Tuning a minibinder against Arabidopsis biotin ligase

A proline set in a helix offered a nonpolar perch at the heart of the binding site, between a β-strand and a group of loops. It belonged to the target, chloroplastic biotin--protein ligase 1 (HCS1) of Arabidopsis thaliana, and the binder was an 86-residue miniprotein. All structures were computed, and the effect of each mutation was inferred from the predicted interface rather than measured.

Target sequence: AMESDASCSLVLCGKSSVETEVAKGLKNKNSLKLPDNTKVSLILESEAKNLVKDDDNSFNLSLFMNSIITHRFGRFLIWSPRLSSTHDVVSHNFSELPVGSVCVTDIQFKGRGRTKNVWESPKGCLMYSFTLEMEDGRVVPLIQYVVSLAVTEAVKDVCDKKGLPYIDVKIKWPNDLYVNGLKVGGILCTSTYRSKKFNVSVGVGLNVDNGQPTTCLNAVLKGMAPESNLLKREEILGAFFHKFEKFFDLFMDQGFKSLEELYYRTWLHSEQRVIVEDKVEDQVVQNVVTIQGLTSSGYLLAVGDDNQMYELHPDGNSFDFFKGLVRRKI

Starting binder: MTIKITFKIEAMKMEIEIEITVSDPEELAEIFRWLLEMAEKFGADEVEIEVRVEENGKTYKFTIKVSDPEEALRILEEIIKLIKEL

A model of the two together, with the target as the first chain:
């Protein structure tokens, strides 16, 4: 395993001179830290020739930055060829980084500490994390749905612009992405509240070109259009930030309702009938409900055969997708 | 006196952590009520609250991990009494 016990190099890249000056400041102060007291070396993109190899499988910093036309998100990039967690980079250094900064890695590993077994994502996965701020705690958990929508719309946009068939990426509540019944991605959000703001760190993994352990977007695309150009991680990430910035602005201005119609077009659960288990006087009763959408709080809205509306919350029951039924008035 | 509160909940697989620092224990009751109200709004089944107090060079730590907001409030009220006696 390549845990890099003593050190980690982070390459800093800015879209414009403003972000480049931030990168220089961070390097001069050696301001970024990682968990586990990993030593961090900060390297400017201009200094990184020996790390930024012209390798078809390495994330192309220039290609990504050339695609960015956003005003806030994706304009400051942190890259390393191998990291334990892109999410840790942005979340632990939230206050030191411009809001909207993104960390990308070619290989993300997990499962270290007690054992030597390190599970690595294969090269070709788009593994990234970025930051945002919110003030209204009631809607903070809904950011996951905005992110997942931006991922699905980014894939559609790139395929459309390249004249490729659309890949039908579906959203599985609350934070998973699927194609043809197989998981292709996931979203992890965390938030800390400081100085009257929620500091939100968003991690995304998307199987673009990795092939295993499940499927990836390019494998699906090859099955549909064998001679076509394939998707690049950099193109998807650029498109993601274009979509996300627009959706985030709508979300903050008008709430998730402004995005619902588009969201439900890509949602796995439209009118899905599911069996949930209730406990009534210490007996387990199975009920069939039909999924209608999301409640205002972000949980599942369902209707039973009795035409009553339910809000479904996960608990510890035997059905993983729906881990519980809680009867709550809306 | 320095009182640091760390509050953690999970909702819809999103982890939310709130850190608050105050110097006046009289503020704690309102802070704890606000934190428990947030846990209820997120539908969290369990809350974890750590209260770290530094006074006169000594560090005191209280940890609460409960599933019932009413029980959590009673425990936190007792913690407030203990802190005021430091």
């Amino acid at each position: 395993a390549m845990e890099s016990d003593a050190s980690c190099s982070l390459v800093l890249c800015g879209k414009s001179s403003v972000e480049t000056e931030v990168a220089k400041g961070l390097k001069n102060k050696n301001s970024l830290k990682l968990p586990d007291n990993t030593k961090v070396s900060l390297i400017l993109e201009s200094e990184a020739k020996n790390l930024v190899k012209d390798d078809d499988n390495s994330f192309n910093l220039s290609l990504f930055m050339n695609s960015i036309i956003t005003h806030r998100f994706g304009r400051f990039l942190i890259w390393s060829p191998r990291l334990s967690s892109t999410h840790d980079v942005v979340s632990h250094n939230f206050s030191e980084l411009p809001v909207g900064s993104v960390c990308v890695t070619d290989i993300q590993f997990k499962g270290r500490g007690r054992t030597k077994n390190v599970w690595e994502s294969p090269k070709g996965c788009l593994m990234y994390s970025f930051t945002l701020e919110m003030e209204d705690g009631r809607v903070v958990p809904l950011i996951q749905y905005v992110v997942s929508l931006a991922v699905t719309e980014a894939v559609k946009d790139v395929c459309d612009k390249k004249g490729l068939p659309y890949i039908d990426v579906k959203i599985k509540w609350p934070n998973d992405l699927y194609v043809n019944g197989l998981k292709v991605g996931g979203i992890l959000c965390t938030s800390t509240y400081r100085s009257k703001k929620f500091n939100v760190s968003v991690g995304v993994g998307l199987n673009v070109d990795n092939g295993q352990p499940t499927t990836c977007l390019n494998a699906v695309l090859k099955g549909m259009a064998p001679e076509s150009n394939l998707l690049k991680r950099e193109e998807i990430l650029g498109a993601f930030f274009h979509k996300f910035e627009k959706f985030f602005d709508l979300f903050m201005d008008q709430g998730f309702k402004s995005l619902e119609e588009l969201y439900y077009r890509t949602w796995l659960h439209s009118e899905q009938r599911v069996i949930v288990e209730d406990k009534v006087e210490d007996q387990v009763v199975q009920n069939v409900v039909t999924i209608q959408g999301l409640t205002s709080s972000g949980y599942l809205l369902a209707v039973g055969d009795d035409n009553q509306m339910y809000e479904l919350h996960p608990d510890g029951n035997s059905f993983d997708f729906f881990k519980g039924l809680v009867r709550r008035k809306i | 006196m320095t009182i640091k509160i760390t509050f953690k909940i999970e909702a819809m697989k999103m982890e939310i952590e709130i850190e608050i620092t105050v110097s006046d224990p009289e503020e704690l009751a309102e802070i704890f009520r606000w934190l428990l109200e947030m846990a209820e709004k997120f539908g969290a089944d369990e809350v974890e609250i750590e209260v770290r107090v530094e006074e006169n060079g000594k560090t005191y730590k209280f940890t609460i991990k409960v599933s019932d907001p009413e029980e959590a409030l009673r425990i936190l009220e007792e913690i407030i009494k203990l802190i005021k006696e430091l």

In the starting model, the binder's second strand paired with the target's strand through the backbones of binder residues E15, E17 and E19. The preceding loop and the binder's first helix also met the target.

The first mutant combined I18->L and M38->L. Binder I18, on the pairing strand, had rested on target Y193, and M38, in the first helix, on target F198. The substitutions reduced predicted affinity for the target. No reliable binding arrangement emerged, so the contacts could not explain the loss or assign it to either mutation.

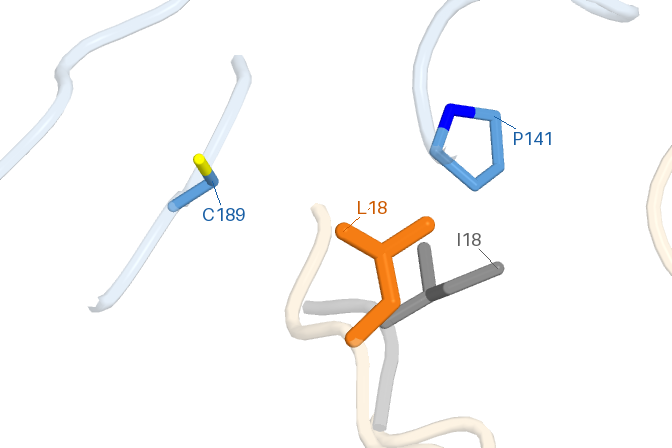
I18->L near target P141 and C189, with the old binder laid onto the new pose, the old side chain gray, the new one orange and target residues blue. Dashes in these pictures mark polar contacts in a single prediction; some don't hold up in repeat predictions, and the text doesn't count them.

The next mutant paired M38->L with M14->I. Binder M14 had reached from the strand into a pocket formed by target V140, P141, I143, Q144, C189 and T190. The pair rendered the modelled binder less sticky, and its placement was again uncertain. A β-branched isoleucine may have fitted the pocket less well than flexible methionine, although this mutation was not tested alone.

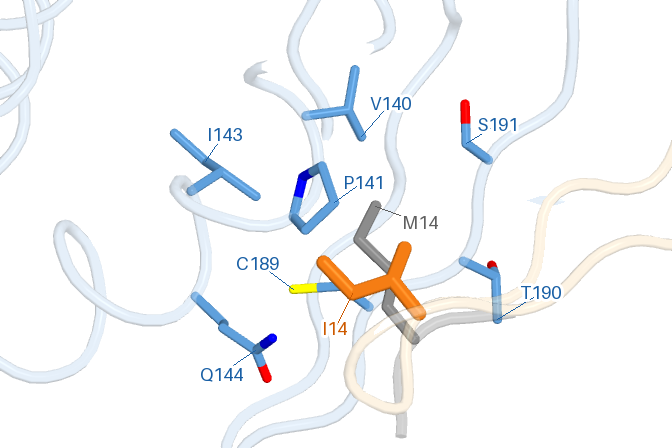
M14->I among target V140, P141, I143, Q144, C189, T190 and S191.

M12->F altered a binder loop residue that lay against target P141, G298 and Y299, its backbone hydrogen-bonded to Q144. The mutation probably impaired predicted binding. The phenylalanine kept those contacts and added target P174, but binder K13 lost P174, binder W34 left target Y193, and binder D45 met the similarly charged target D315. The rigid ring may have nudged the rest of the interface out of place.

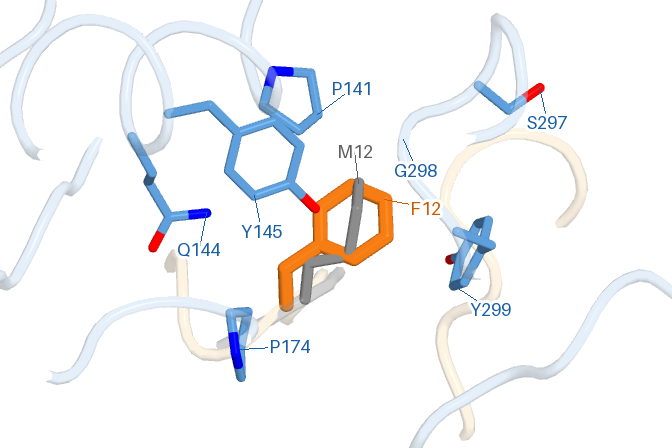
M12->F beside target P141, Q144, P174, G298 and Y299.

M12->L replaced the same methionine, again in the starting design. This substitution enhanced predicted affinity, and the mutant became the running best. Leucine retained the old partners, reached target Y145 and W173, and added a backbone hydrogen bond to Y299. Binder M14 meanwhile traded target P141 and Q144 for S191 and V200. A compact aliphatic side chain apparently suited this aromatic-lined hollow better than another ring did.

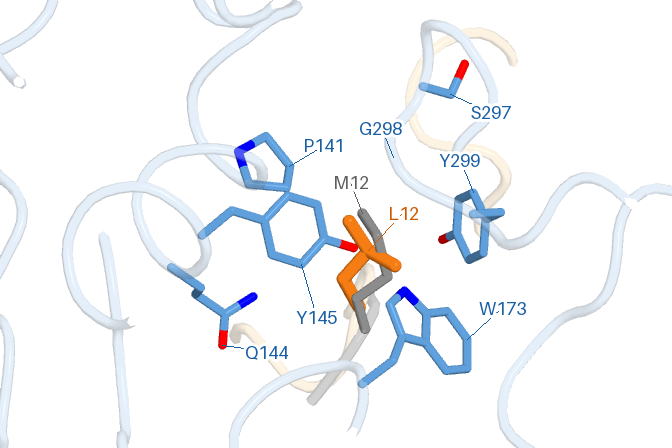
M12->L with target P141, Q144, Y145, W173 and Y299.

L12->M, E15->Y and M38->L were then made together. In the running best, L12 filled the hollow, E15 paired through its backbone with target S191, and M38 touched target G137. The combination was predicted to impair binding severely, and gave no dependable structure. Giving up L12 plausibly contributed, but the share of each mutation was unknown.

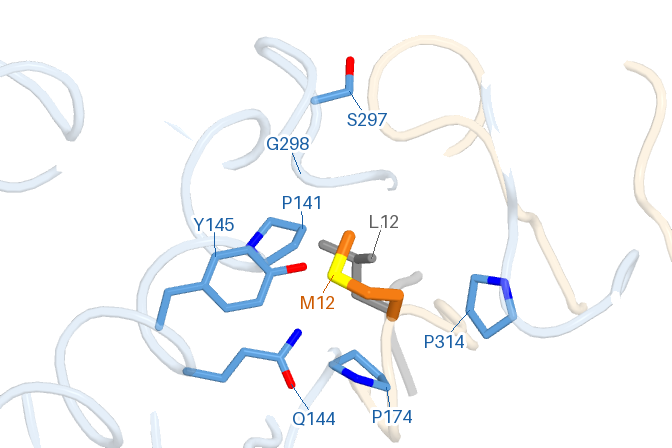
L12->M near target P141, Q144, Y145, P174 and P314.

Another mutant joined L12->M and M38->L to A11->S. Binder A11, on the first strand, had only grazed target P141, Q144 and Y299. These changes made the binder less sticky in the prediction. It docked differently, with M12 against target L300, P314 and K329, L38 against P141 and L142, and S11 without a lasting partner. So broad a rearrangement obscured any local cause.

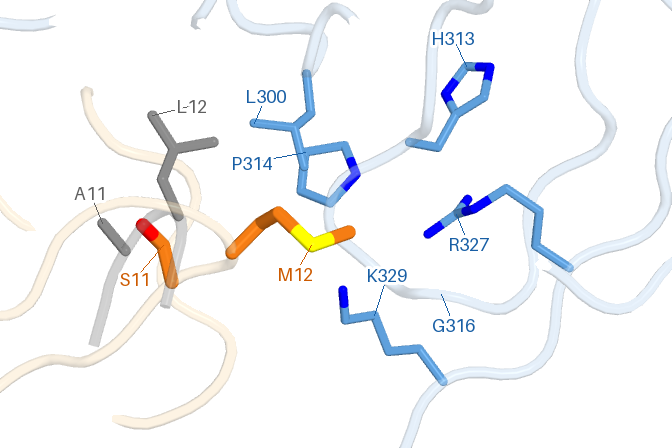
L12->M and A11->S with target L300, P314 and K329, the old binder laid onto the new pose.

M38->L was next made alone, at the helix position touching target G137. It was predicted to improve binding, and the running best now carried L12 and L38. The new leucine still touched G137, while binder A11 gained target P141 and binder M14 regained Q144. Leucine favors helices and is less flexible than methionine, so it may have seated the helix more steadily. The earlier losses involving M38->L therefore seemed more likely to stem from the accompanying mutations.

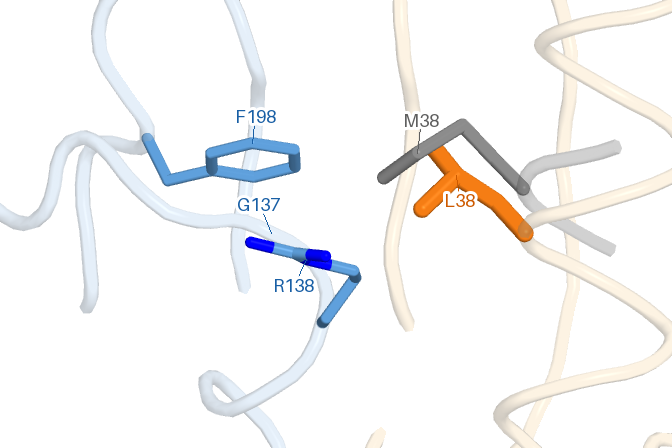
M38->L beside target G137, R138 and F198.

L12->M was then combined with I16->L. Binder L12 had occupied its hollow, and I16, on the pairing strand, had touched target P141, S191 and F198. Together the substitutions were roughly neutral for predicted affinity, and the running best stood. M12 exchanged target Y145 for S297, and L16 exchanged P141 for T192. Gains and losses, here and nearby, may have cancelled.

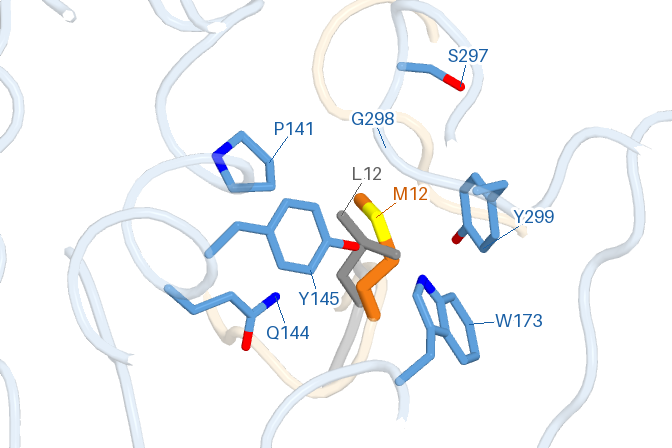
L12->M among target P141, Y145, W173, S297 and Y299.

The following mutant carried M1->S, L12->M and K41->W. Binder M1 had no persistent target contact, L12 sat in the hollow, and K41, in the first helix, lay against target R138 with a backbone hydrogen bond to S297. The three rendered the modelled binder far stickier, and all passed into the running best. W41 nestled against target R138, S296 and S297 and hydrogen-bonded to the backbone of R138. S1 stayed free, and M12 again swapped Y145 for S297. Binder K13 also gained a hydrogen bond to target N317, and binder I16 reached V140.

Tryptophan was the likeliest cause, though it was not isolated. It removed a positive charge from beside an arginine, and its indole offered both a broad packing face and a hydrogen-bond donor.

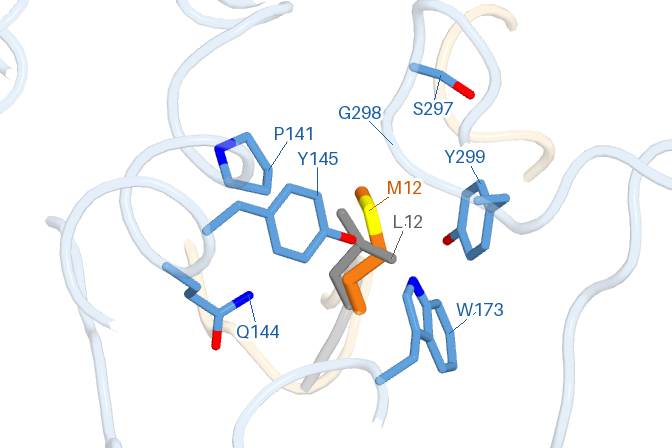
L12->M with target P141, Q144, W173, S297, G298 and Y299.

S1->M, L38->F and W41->K came next. Binder S1 had been free, L38 had touched target G137 and R138, and W41 had bridged R138 and the S296 loop. The mutations were predicted to impair binding greatly. The binder shifted, F38 lay on target G137 and F198, and neither M1 nor K41 held a steady contact. Loss of the indole offered one explanation, and added bulk at position 38 another.

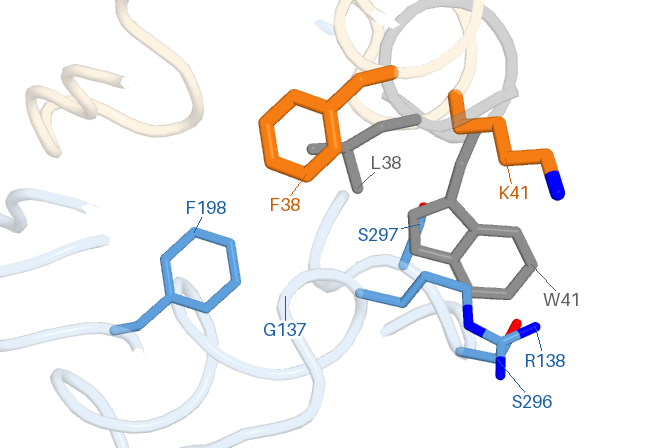
W41->K and L38->F near target G137, R138, F198, S296 and S297.

S1->M and W41->K were also tried with I18->F, where the binder's isoleucine had rested on target Y193 and F198. These substitutions sharply reduced predicted affinity. The binder adopted a different pose, with K41 against target F319 and F18 in the pocket formerly held by binder M14. The pocket may have attracted the new ring once W41 no longer anchored the helix.

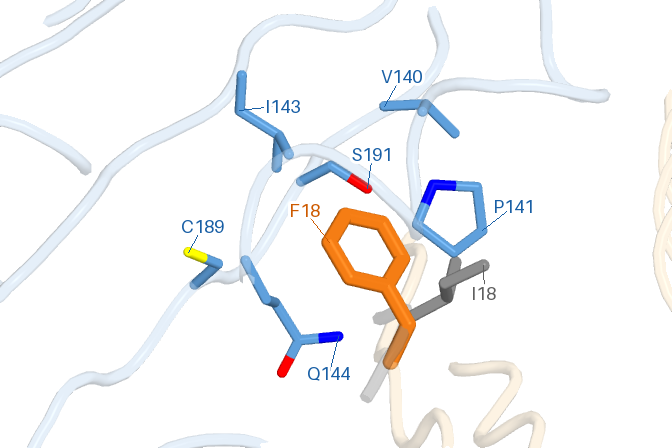
I18->F among target V140, P141, I143, Q144, C189 and S191, the old binder laid onto the new pose.

I16->F accompanied S1->M and W41->K in another mutant. Binder I16 had contacted target V140, P141, S191 and F198. The modelled binder became much less sticky. F16 kept only V140 and P141, K41 touched only R138, and binder K13 lost its bond to target N317. The ring may have fitted poorly, but its effect could not be separated from the loss of tryptophan.

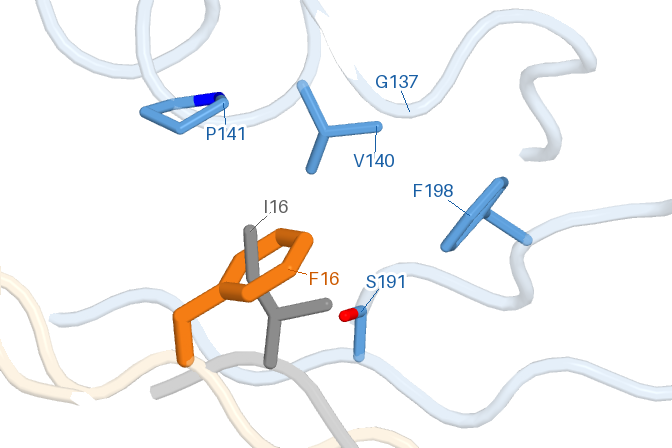
I16->F beside target G137, V140, P141, S191 and F198.

V47->I, at a position on the binder's third strand with no regular target partner, was likewise combined with S1->M and W41->K. The set was predicted to weaken binding greatly. Neither I47 nor M1 engaged the target, and K41 retained only its packing against R138. The bond from binder K13 to target N317 disappeared, as did the backbone pairing of binder E19 with Y193. Because only position 41 of the three lay at the interface, W41->K was the probable cause.

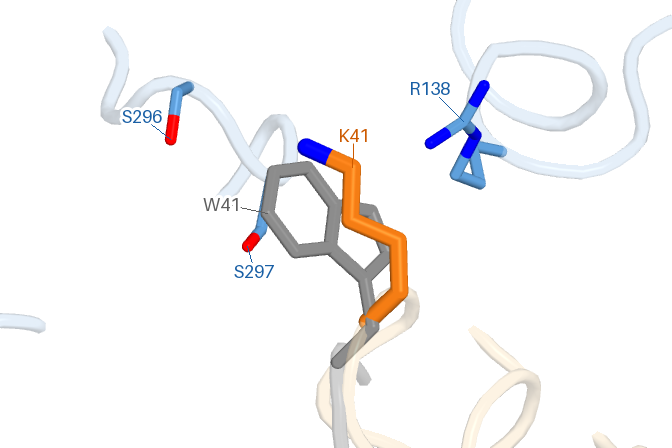
W41->K with target R138, S296 and S297.

L82->R, in the binder's second helix and also without a stable target contact, was tried with S1->M and W41->K. The substitutions lowered predicted affinity by a wide margin. R82 and M1 stayed off the target, and K41 again met only R138. Binder I16 lost target V140, and binder D45 lost its salt bridge to target R327. The recurrence of a large loss with such different companions pointed once more to the missing tryptophan, although S1->M was always present too.

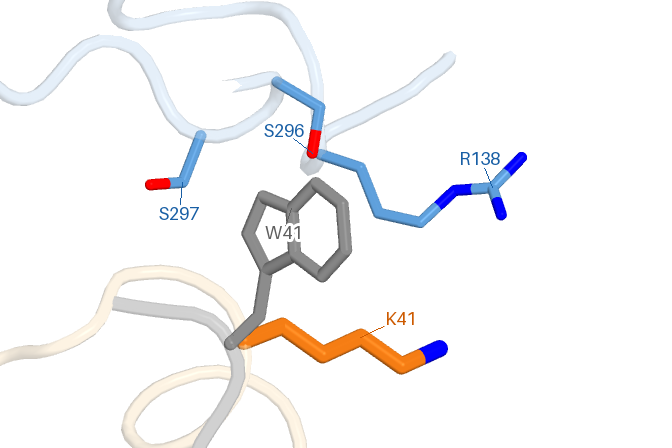
W41->K beside target R138, S296 and S297.

The best design overall was thus the mutant that introduced W41. It differed from the start by M1->S, M38->L and K41->W, had a confidently modelled interface, and was predicted to bind far better.

Final binder: STIKITFKIEAMKMEIEIEITVSDPEELAEIFRWLLELAEWFGADEVEIEVRVEENGKTYKFTIKVSDPEEALRILEEIIKLIKEL

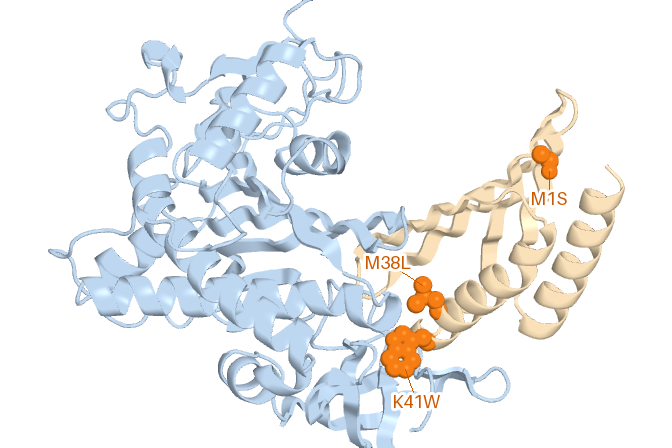
The whole final complex, with the target pale blue, the binder pale orange and the side chains that differ from the start as orange spheres.

Taken together, the predictions favored a binder that paired the backbones of E15, E17 and E19 with target S191 and Y193 and laid aliphatic side chains alongside. Binder M14 filled the pocket between target P141 and C189, I16 covered V140 and F198, and I18 rested on Y193. Binder position 12 suited leucine or methionine, with leucine ahead in the only direct comparison but untested alongside W41. On the binder's helix, the predictions preferred leucine at 38 against target G137 and, apparently above all, tryptophan at 41 between target R138 and the S296 loop. Polar links from binder K13, E19 and D45 to target N317, R194 and R327, respectively, completed the rim. The choices to avoid were lysine at 41 and probably phenylalanine at 12. Isoleucine at 14, serine at 11, tyrosine at 15 and phenylalanine at 16, 18 or 38 also warranted caution, though each was disfavored only in combination with other mutations.